Changing a nanobody against an archaeal Sm-like protein

The target, a putative snRNP Sm-like protein from Archaea: MQKPLNVLNQAINNQVIVTLKGNREYRGVLDGYDPHMNLVLKNAEELINSEVVRKLTVAIVRGDNVIYISP

The starting binder, a 124-residue nanobody (VHH): QVQLQESGGGLVQTGGSLRLSCKASGRTSSILVMAWSRQAPGKQREFVASIVRSSGKTYYSGSVKGRFTVSRDNAKETVYLQMNDLKPEDSAVYYCAAIDSIGDVGDPGDYDYWGRGTQVTVSS

Modelled complex:
Amino acid sequence: MQKPLNVLNQAINNQVIVTLKGNREYRGVLDGYDPHMNLVLKNAEELINSEVVRKLTVAIVRGDNVIYISP
Amino acid sequence: QVQLQESGGGLVQTGGSLRLSCKASGRTSSILVMAWSRQAPGKQREFVASIVRSSGKTYYSGSVKGRFTVSRDNAKETVYLQMNDLKPEDSAVYYCAAIDSIGDVGDPGDYDYWGRGTQVTVSS
């Protein structure tokens, strides 16, 4: 069992910060995940260089783009 | 590199039902979300319903919630749109779409792949 899946399971329905390459982040409420770490976030914000550039009502984020996830 | 093919459109009377299918081919393992959007003449393309392929979780526009159901058959690489209690305002070209990276599942502007569309006409 992988540590990332344990962290995701504990974070369901909580705010998370998802960090991708290129100073890109998504912040939102974790609504779902799969074994490939593809993520569903509700009420998400997309940040580029630490600035909010758009909001997403239900965001899907491909897991192979994810560097790390913070509660 | 993903191809989407809709089928099942046609003419149906008000109150009737219709089931659309969308078969995906190509690099289908990369697809995260499949969805239906529609466009009536002179109107903007609007989101109808989406399904997250791994979990089966679904999202609906308010105009179709309770009347339409999106579902999947991952073994066939196919998603369906069951349309019940059809109204003349549901008449449109219905498009299948998919996301393979990042996007808002309810925003047609975030979808990476689109099918050719299938016409649905609801008569009174």

The site lies mostly on the target's strands. The binder's CDR3 loop pairs backbone to backbone with target residues Val58, Ile60 and Arg62, CDR1 sits beside Asn38, Ile60 and Arg62, and CDR2 reaches Asp31, Asp34 and Val40. Numbering runs sequentially along each chain and follows no antibody scheme.

Every structure and outcome here is computed, and none is measured. Each trial changes binder residues in the incumbent, the best design so far, and is judged against it.

Trial 1 changes Val105 to Tyr in CDR3. The valine pairs its backbone with the target's Val58 and packs against Val58 and Ile60. Does this variant improve binding?

Prediction: No, it is a large regression. No reliable pose emerges, and the likely reason is that tyrosine is too bulky for a spot that suits a compact hydrophobic side chain.

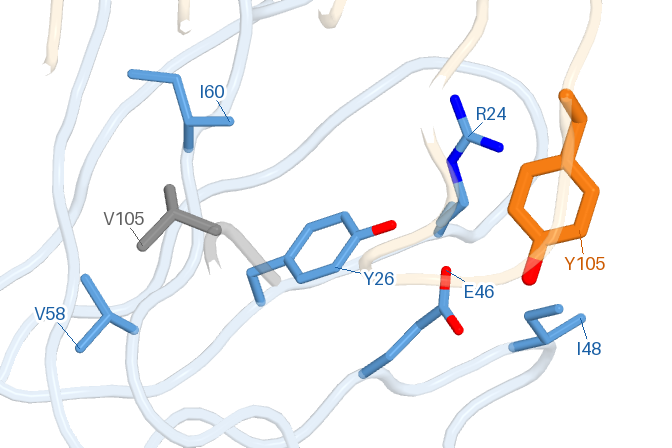
Val105 to Tyr, overlaid on the earlier pose near target Tyr26, Val58 and Ile60, with the old side chain gray, the new one orange and target residues blue. Dashes in these pictures mark polar contacts in a single prediction; the text goes by what most predictions agree on, which may be fewer bonds.

Trial 2 changes Tyr59 to Trp in CDR2 and Asp104 to Tyr in CDR3. Tyr59 hydrogen-bonds to the target's Asp31 and rests on Val58. Asp104 lies against the target's Leu56 and Thr57 and hydrogen-bonds to the backbone of Thr57 and Val58. Does the pair weaken or strengthen binding?

Prediction: It weakens binding greatly, leaving the complex uncertain. Both changes add bulk and remove a hydrogen-bonding group, so either could be responsible.

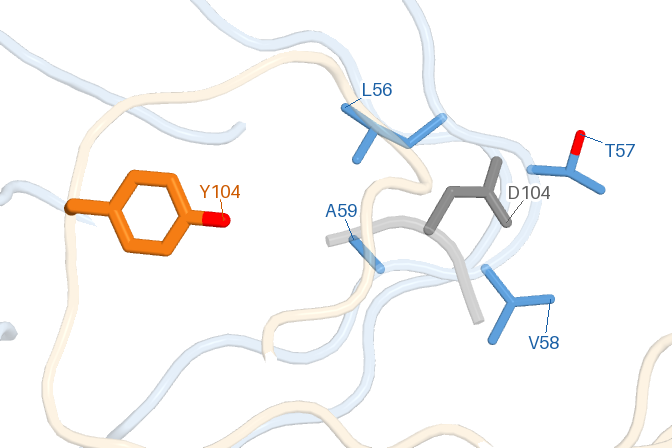
Asp104 to Tyr, overlaid on the earlier pose beside target Leu56, Thr57 and Val58.

Trial 3 changes Ile102 to Asn and Gly103 to Ser in CDR3. Ile102 packs against the target's Tyr26 and Val61, while Gly103 pairs with the backbone of Ile60. Is this likely to harm binding?

Prediction: Yes, it is likely very harmful. The binder cannot be placed with confidence. Lost hydrophobic contact and crowding at the glycine are both plausible causes.

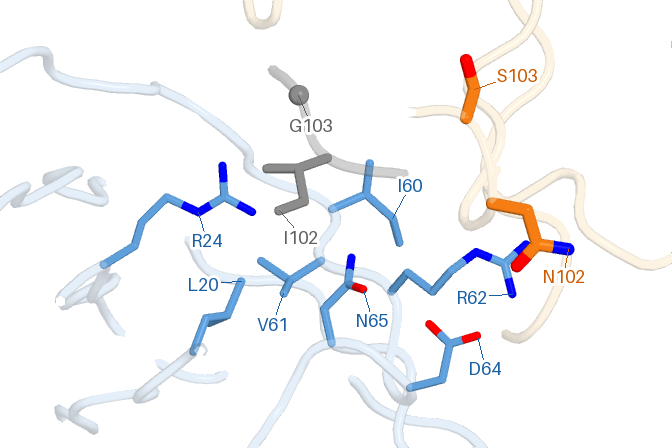
Ile102 to Asn and Gly103 to Ser, overlaid on the earlier pose near target Ile60, Val61 and Arg62.

Trial 4 changes Ser101 to Asp in CDR3. The serine pairs backbone to backbone with the target's Arg62. Is the variant a weaker or stronger partner?

Prediction: Stronger, it appears. Asp101 keeps the backbone bond and adds a hydrogen bond to the target's Asn65, probably because its carboxylate reaches farther than serine's hydroxyl. This variant becomes the incumbent.

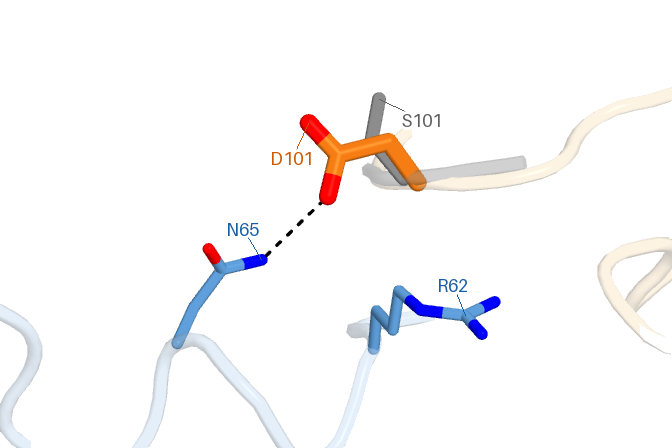
Ser101 to Asp, with target Arg62 and Asn65.

Trial 5 changes Gly103 to Trp and Asp110 to Trp in CDR3. Gly103 bonds to the backbone of the target's Ile60, and Asp110 forms a salt bridge with Arg54. Is this an upgrade for binding?

Prediction: No, it is a steep downgrade, with no dependable pose. One tryptophan may obstruct the backbone pairing, and the other removes the charge that the salt bridge needs.

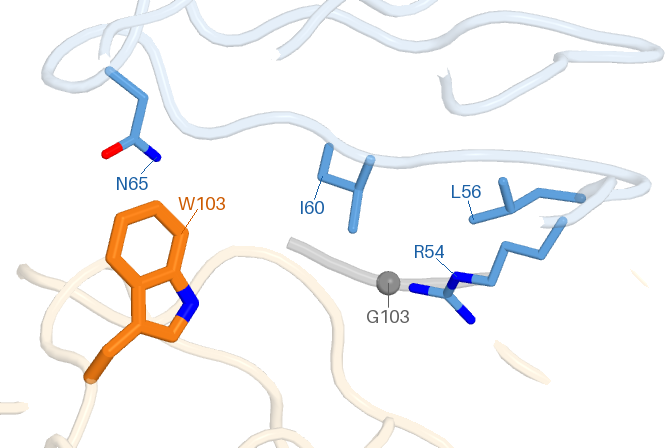
Gly103 to Trp, overlaid on the earlier pose, with target Arg54, Leu56, Ile60 and Asn65.

Trial 6 changes Ile102 to Asn alone, replacing the side chain that lies against the target's Tyr26 and Val61. Does this improve binding?

Prediction: No, it is a major regression, and the pose is unresolved. Asparagine is close to isoleucine in size but polar, which suggests that this patch needs hydrophobic contact. This change could account for trial 3 by itself.

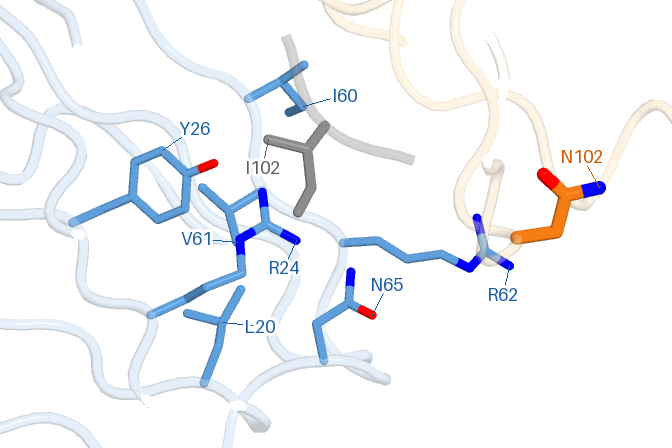
Ile102 to Asn, overlaid on the earlier pose near target Leu20, Tyr26 and Val61.

Trial 7 changes Asp100 to Gly and Ile102 to Lys in CDR3. Asp100 hydrogen-bonds through its backbone to the target's Arg62, and Ile102 covers Tyr26 and Val61. Is binding weakened or strengthened?

Prediction: Weakened, by a wide margin, and no firm pose is found. Lysine would bring charge to a hydrophobic patch and glycine may loosen the loop, but their effects cannot be separated.

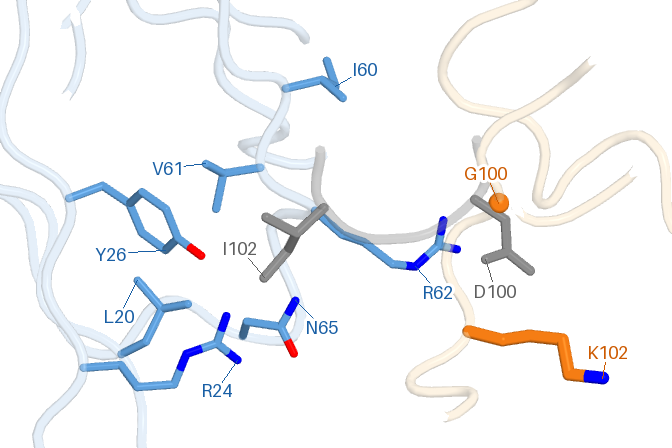
Ile102 to Lys and Asp100 to Gly, overlaid on the earlier pose near target Tyr26, Val61 and Arg62.

Trial 8 changes Gly106 to Leu in CDR3. The glycine has no lasting contact with the target. Is this likely to harm binding?

Prediction: Yes, likely severely. The binder has no convincing placement, a result the contacts do not explain.

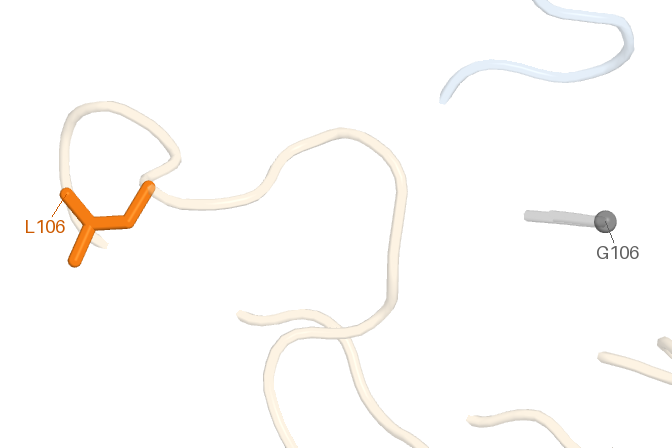
Gly106 to Leu, overlaid on the earlier pose, with no target residue near enough to draw.

Trial 9 changes Tyr59 to Thr and Gly103 to Ala. Tyr59 touches the target's Asp31 and Val58, and Gly103 pairs with the backbone of Ile60. Does this make a weaker or stronger partner?

Prediction: Much weaker, it appears, with the pose in doubt. Threonine may be too short to reach tyrosine's partners, or even a methyl group may crowd position 103.

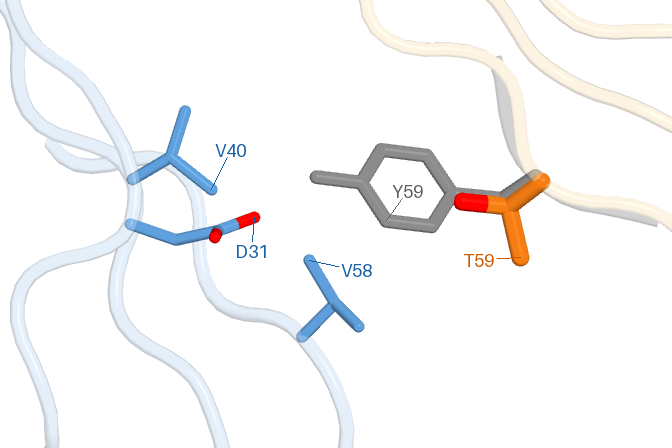
Tyr59 to Thr, overlaid on the earlier pose near target Asp31, Val40 and Val58.

Trial 10 changes Asp101 to Ile and Ile102 to Asn. Asp101 bonds to the target's Arg62 and Asn65, while Ile102 meets Tyr26 and Val61. Is this an upgrade for binding?

Prediction: No, it is a sharp downgrade, without a trustworthy pose. Asn102 already fares badly alone, so all we learn about Ile101 is that it offers no rescue.

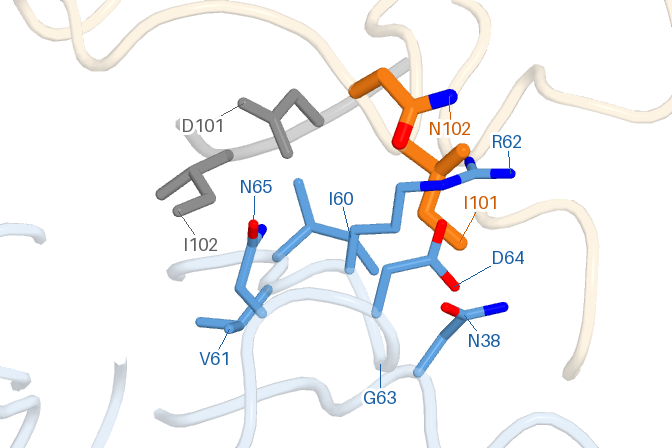
Ile102 to Asn and Asp101 to Ile, overlaid on the earlier pose near target Val61, Arg62 and Asn65.

Trial 11 changes Asp110 to Pro, replacing the salt-bridge partner of the target's Arg54. Does binding improve?

Prediction: No, it regresses badly, and no clear pose remains. Proline both removes the charge and restricts the backbone, so the salt bridge may be only part of the explanation.

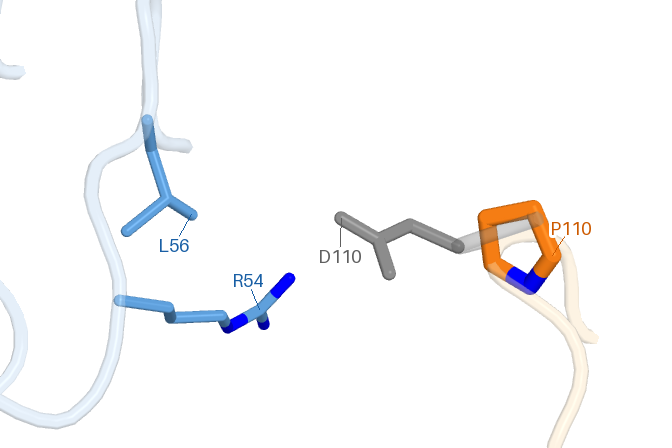
Asp110 to Pro, overlaid on the earlier pose near target Arg54 and Leu56.

Trial 12 changes Leu32 to Glu in CDR1 and Val52 to Arg in CDR2. Leu32 nestles against the target's Asn38, Ile60 and Arg62, and Val52 only grazes Val40. Does the pair weaken or strengthen binding?

Prediction: It weakens binding drastically, and the complex is poorly defined. Both changes put charge beside hydrophobic target residues, where shedding water is probably costly.

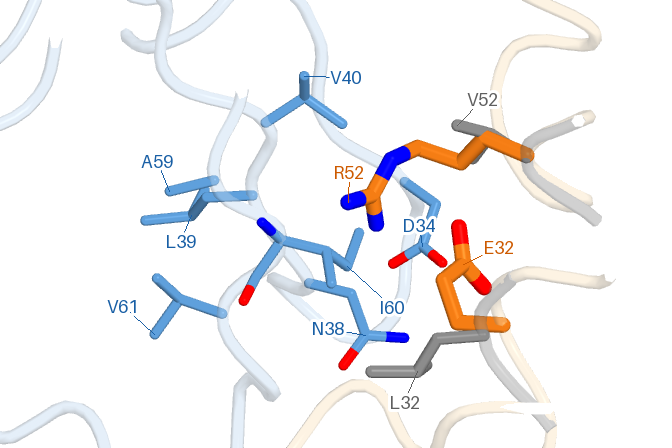
Leu32 to Glu and Val52 to Arg, overlaid on the earlier pose near target Asn38, Val40 and Ile60.

Trial 13 changes Lys57 to Met in CDR2 and Gly106 to Leu in CDR3. Lys57 lies against the target's Asp31 and forms a salt bridge with it, while Gly106 has no regular partner. Is this likely to harm binding?

Prediction: No, it is likely beneficial. Met57 gives up the salt bridge but still rests on Asp31, and Leu106 packs against the target's Thr57 and Val58. Added nonpolar contact may help, yet Leu106 alone fares badly in trial 8, and the contacts do not explain the reversal. Met57 is untested alone, so the credit goes to the pair, and both join the incumbent.

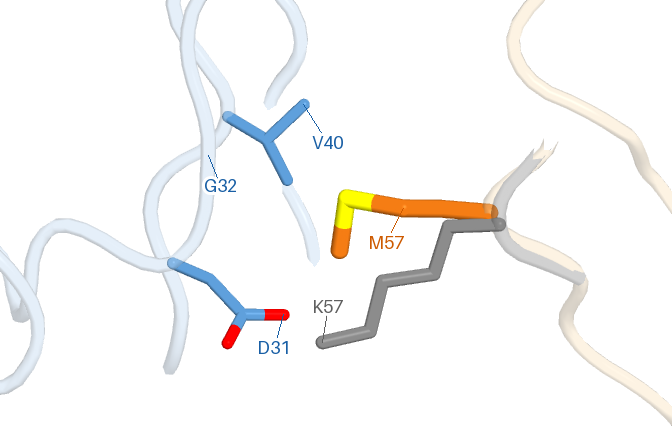
Lys57 to Met, with target Asp31, Gly32 and Val40.

Trial 14 changes Asp104 to Phe. The aspartate touches the target's Leu56 and Thr57 and hydrogen-bonds to the backbone of Thr57 and Val58. Is the variant a weaker or stronger partner?

Prediction: Far weaker, it appears, with no credible pose. Like the tyrosine in trial 2, phenylalanine probably cannot replace a small carboxylate that accepts hydrogen bonds from the target's backbone.

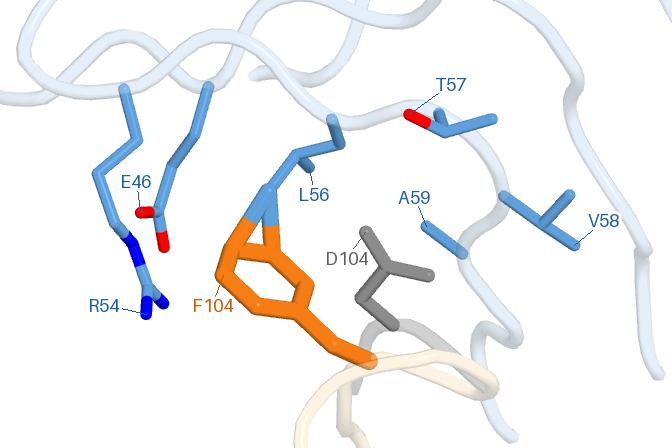
Asp104 to Phe, with target Leu56, Thr57 and Val58.

Trial 15 changes Ser30 to Thr in CDR1. The serine's backbone hydrogen-bonds to the target's Arg62. Is this an upgrade for binding?

Prediction: No, it is a sideways move. Thr30 makes the same bond, and an extra methyl presumably matters little to a backbone contact. The incumbent keeps Ser30.

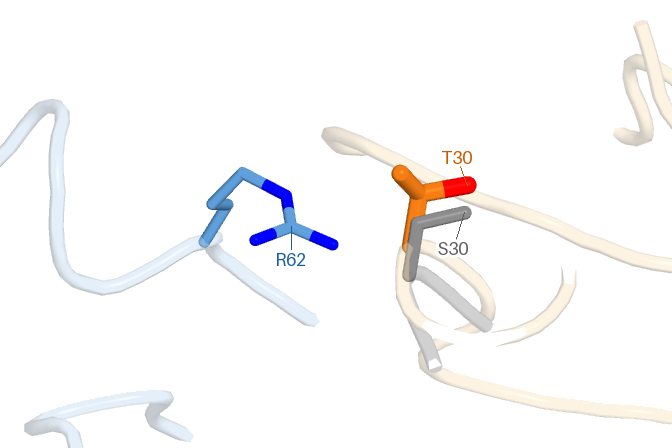
Ser30 to Thr, with target Arg62.

Trial 16 changes Val33 to Tyr in CDR1 and Met57 back to Lys. Val33 sits against the target's Ile60, and Met57 against Asp31. Does this improve binding?

Prediction: No, it is a large regression, and the pose is unreliable. Tyrosine may crowd Ile60, but the reversal also recreates the Lys57 and Leu106 combination of trial 8, so Tyr33 cannot be singled out.

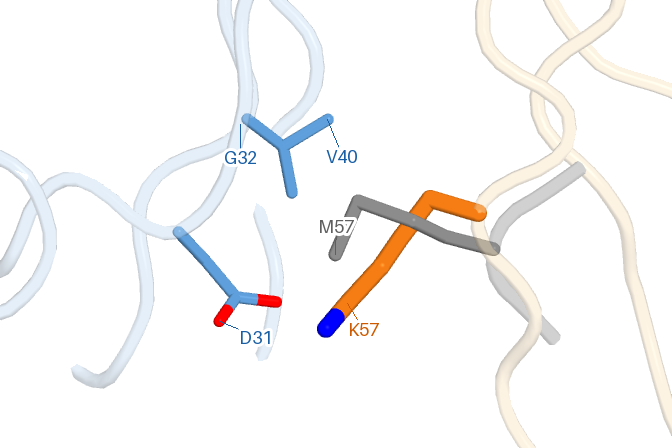
Met57 to Lys, with target Asp31, Gly32 and Val40.

Trial 17 changes Ser55 to Leu in CDR2. The serine makes no consistent contact with the target. Does this weaken or strengthen binding?

Prediction: It strengthens binding. Leu55 lies across the target's Gly32, Tyr33 and Asp34, and the longer nonpolar side chain probably helps by covering surface that serine leaves open. This variant becomes the incumbent.

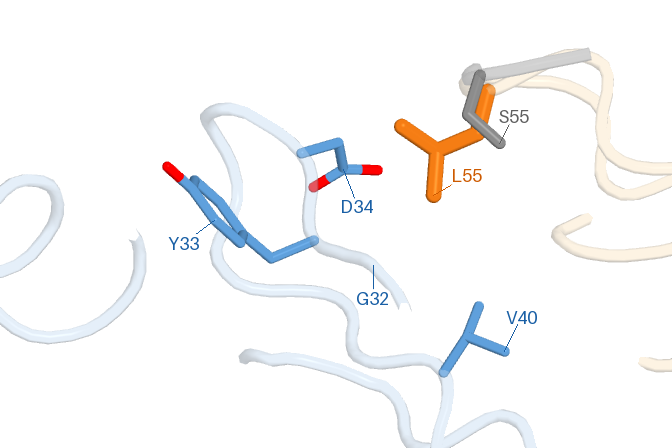
Ser55 to Leu, with target Gly32, Tyr33 and Asp34.

Trial 18 changes Ile99 to Thr and Ile102 to Thr in CDR3. Ile99 packs against the target's Ile60, and Ile102 against Tyr26 and Val61. Is this likely to harm binding?

Prediction: Yes, likely a great deal, and no settled pose appears. Threonine keeps isoleucine's branching but is smaller and more polar, so hydrophobic packing probably suffers at one or both positions.

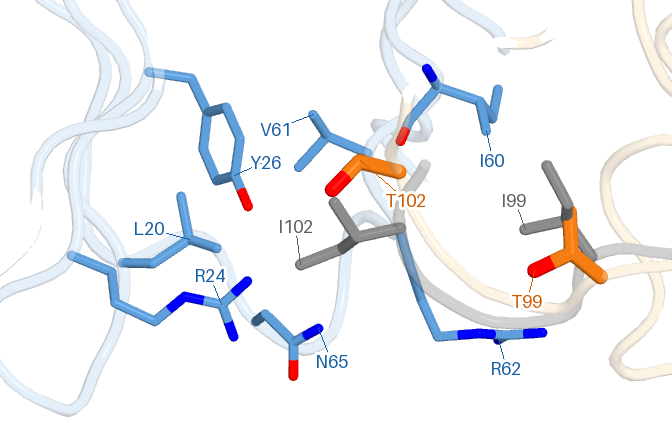
Ile102 to Thr and Ile99 to Thr, overlaid on the earlier pose near target Tyr26, Ile60 and Val61.

Trial 19 changes Leu32 to Tyr. The leucine contacts the target's Asn38, Ile60 and Arg62. Is the variant a weaker or stronger partner?

Prediction: Much weaker, it appears. Tyr32 still touches Asn38 and Arg62 but loses Ile60, and the backbone bonds from the binder's Ser30 and Asp100 to Arg62 disappear. The ring seems to fit poorly and disturb its neighbors.

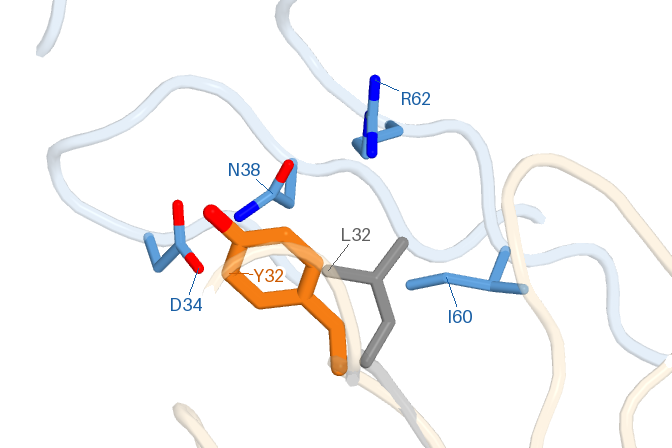
Leu32 to Tyr, with target Asn38, Ile60 and Arg62.

The best design overall comes from trial 17 and carries Ser55 to Leu, Lys57 to Met, Ser101 to Asp and Gly106 to Leu. It is predicted to bind far better than the starting nanobody, with a confidently modelled interface.

Its sequence: QVQLQESGGGLVQTGGSLRLSCKASGRTSSILVMAWSRQAPGKQREFVASIVRSLGMTYYSGSVKGRFTVSRDNAKETVYLQMNDLKPEDSAVYYCAAIDDIGDVLDPGDYDYWGRGTQVTVSS

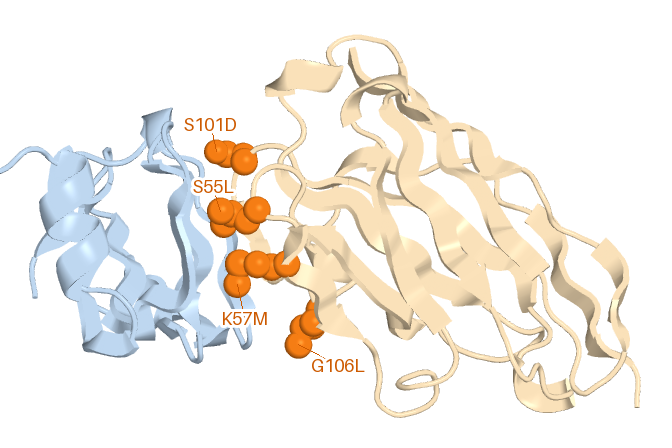
The whole final complex, with the target pale blue, the binder pale orange and side chains that differ from the start as orange spheres.

Against this target, the predictions favor a CDR3 whose residues 101, 103 and 105 pair with the backbone of the target's Arg62, Ile60 and Val58. Aliphatic side chains surround that pairing: the binder's Ile102 on the target's Tyr26 and Val61, and its Leu32, Val33, Ile99 and Val105 around the target's Ile60. They also favor aspartates at binder positions 101, 104 and 110, facing the target's Asn65, the backbone of Thr57 and Val58, and Arg54, respectively.

At the edges, the predictions favor nonpolar additions to the binder: Leu55 over the target's Gly32 to Asp34, and Leu106 on Thr57 and Val58 when accompanied by Met57, which finally rests on the target's Asp31 and Val40. Binder position 30 accepts serine or threonine.

The changes to avoid in the binder, on these predictions, are aromatic rings at 32, 104 and 105, a polar residue at 102, proline at 110, and Leu106 alongside Lys57. Keeping Gly103, Tyr59, Val33, Val52, Ile99 and Asp100 is prudent, though each is replaced only together with another change.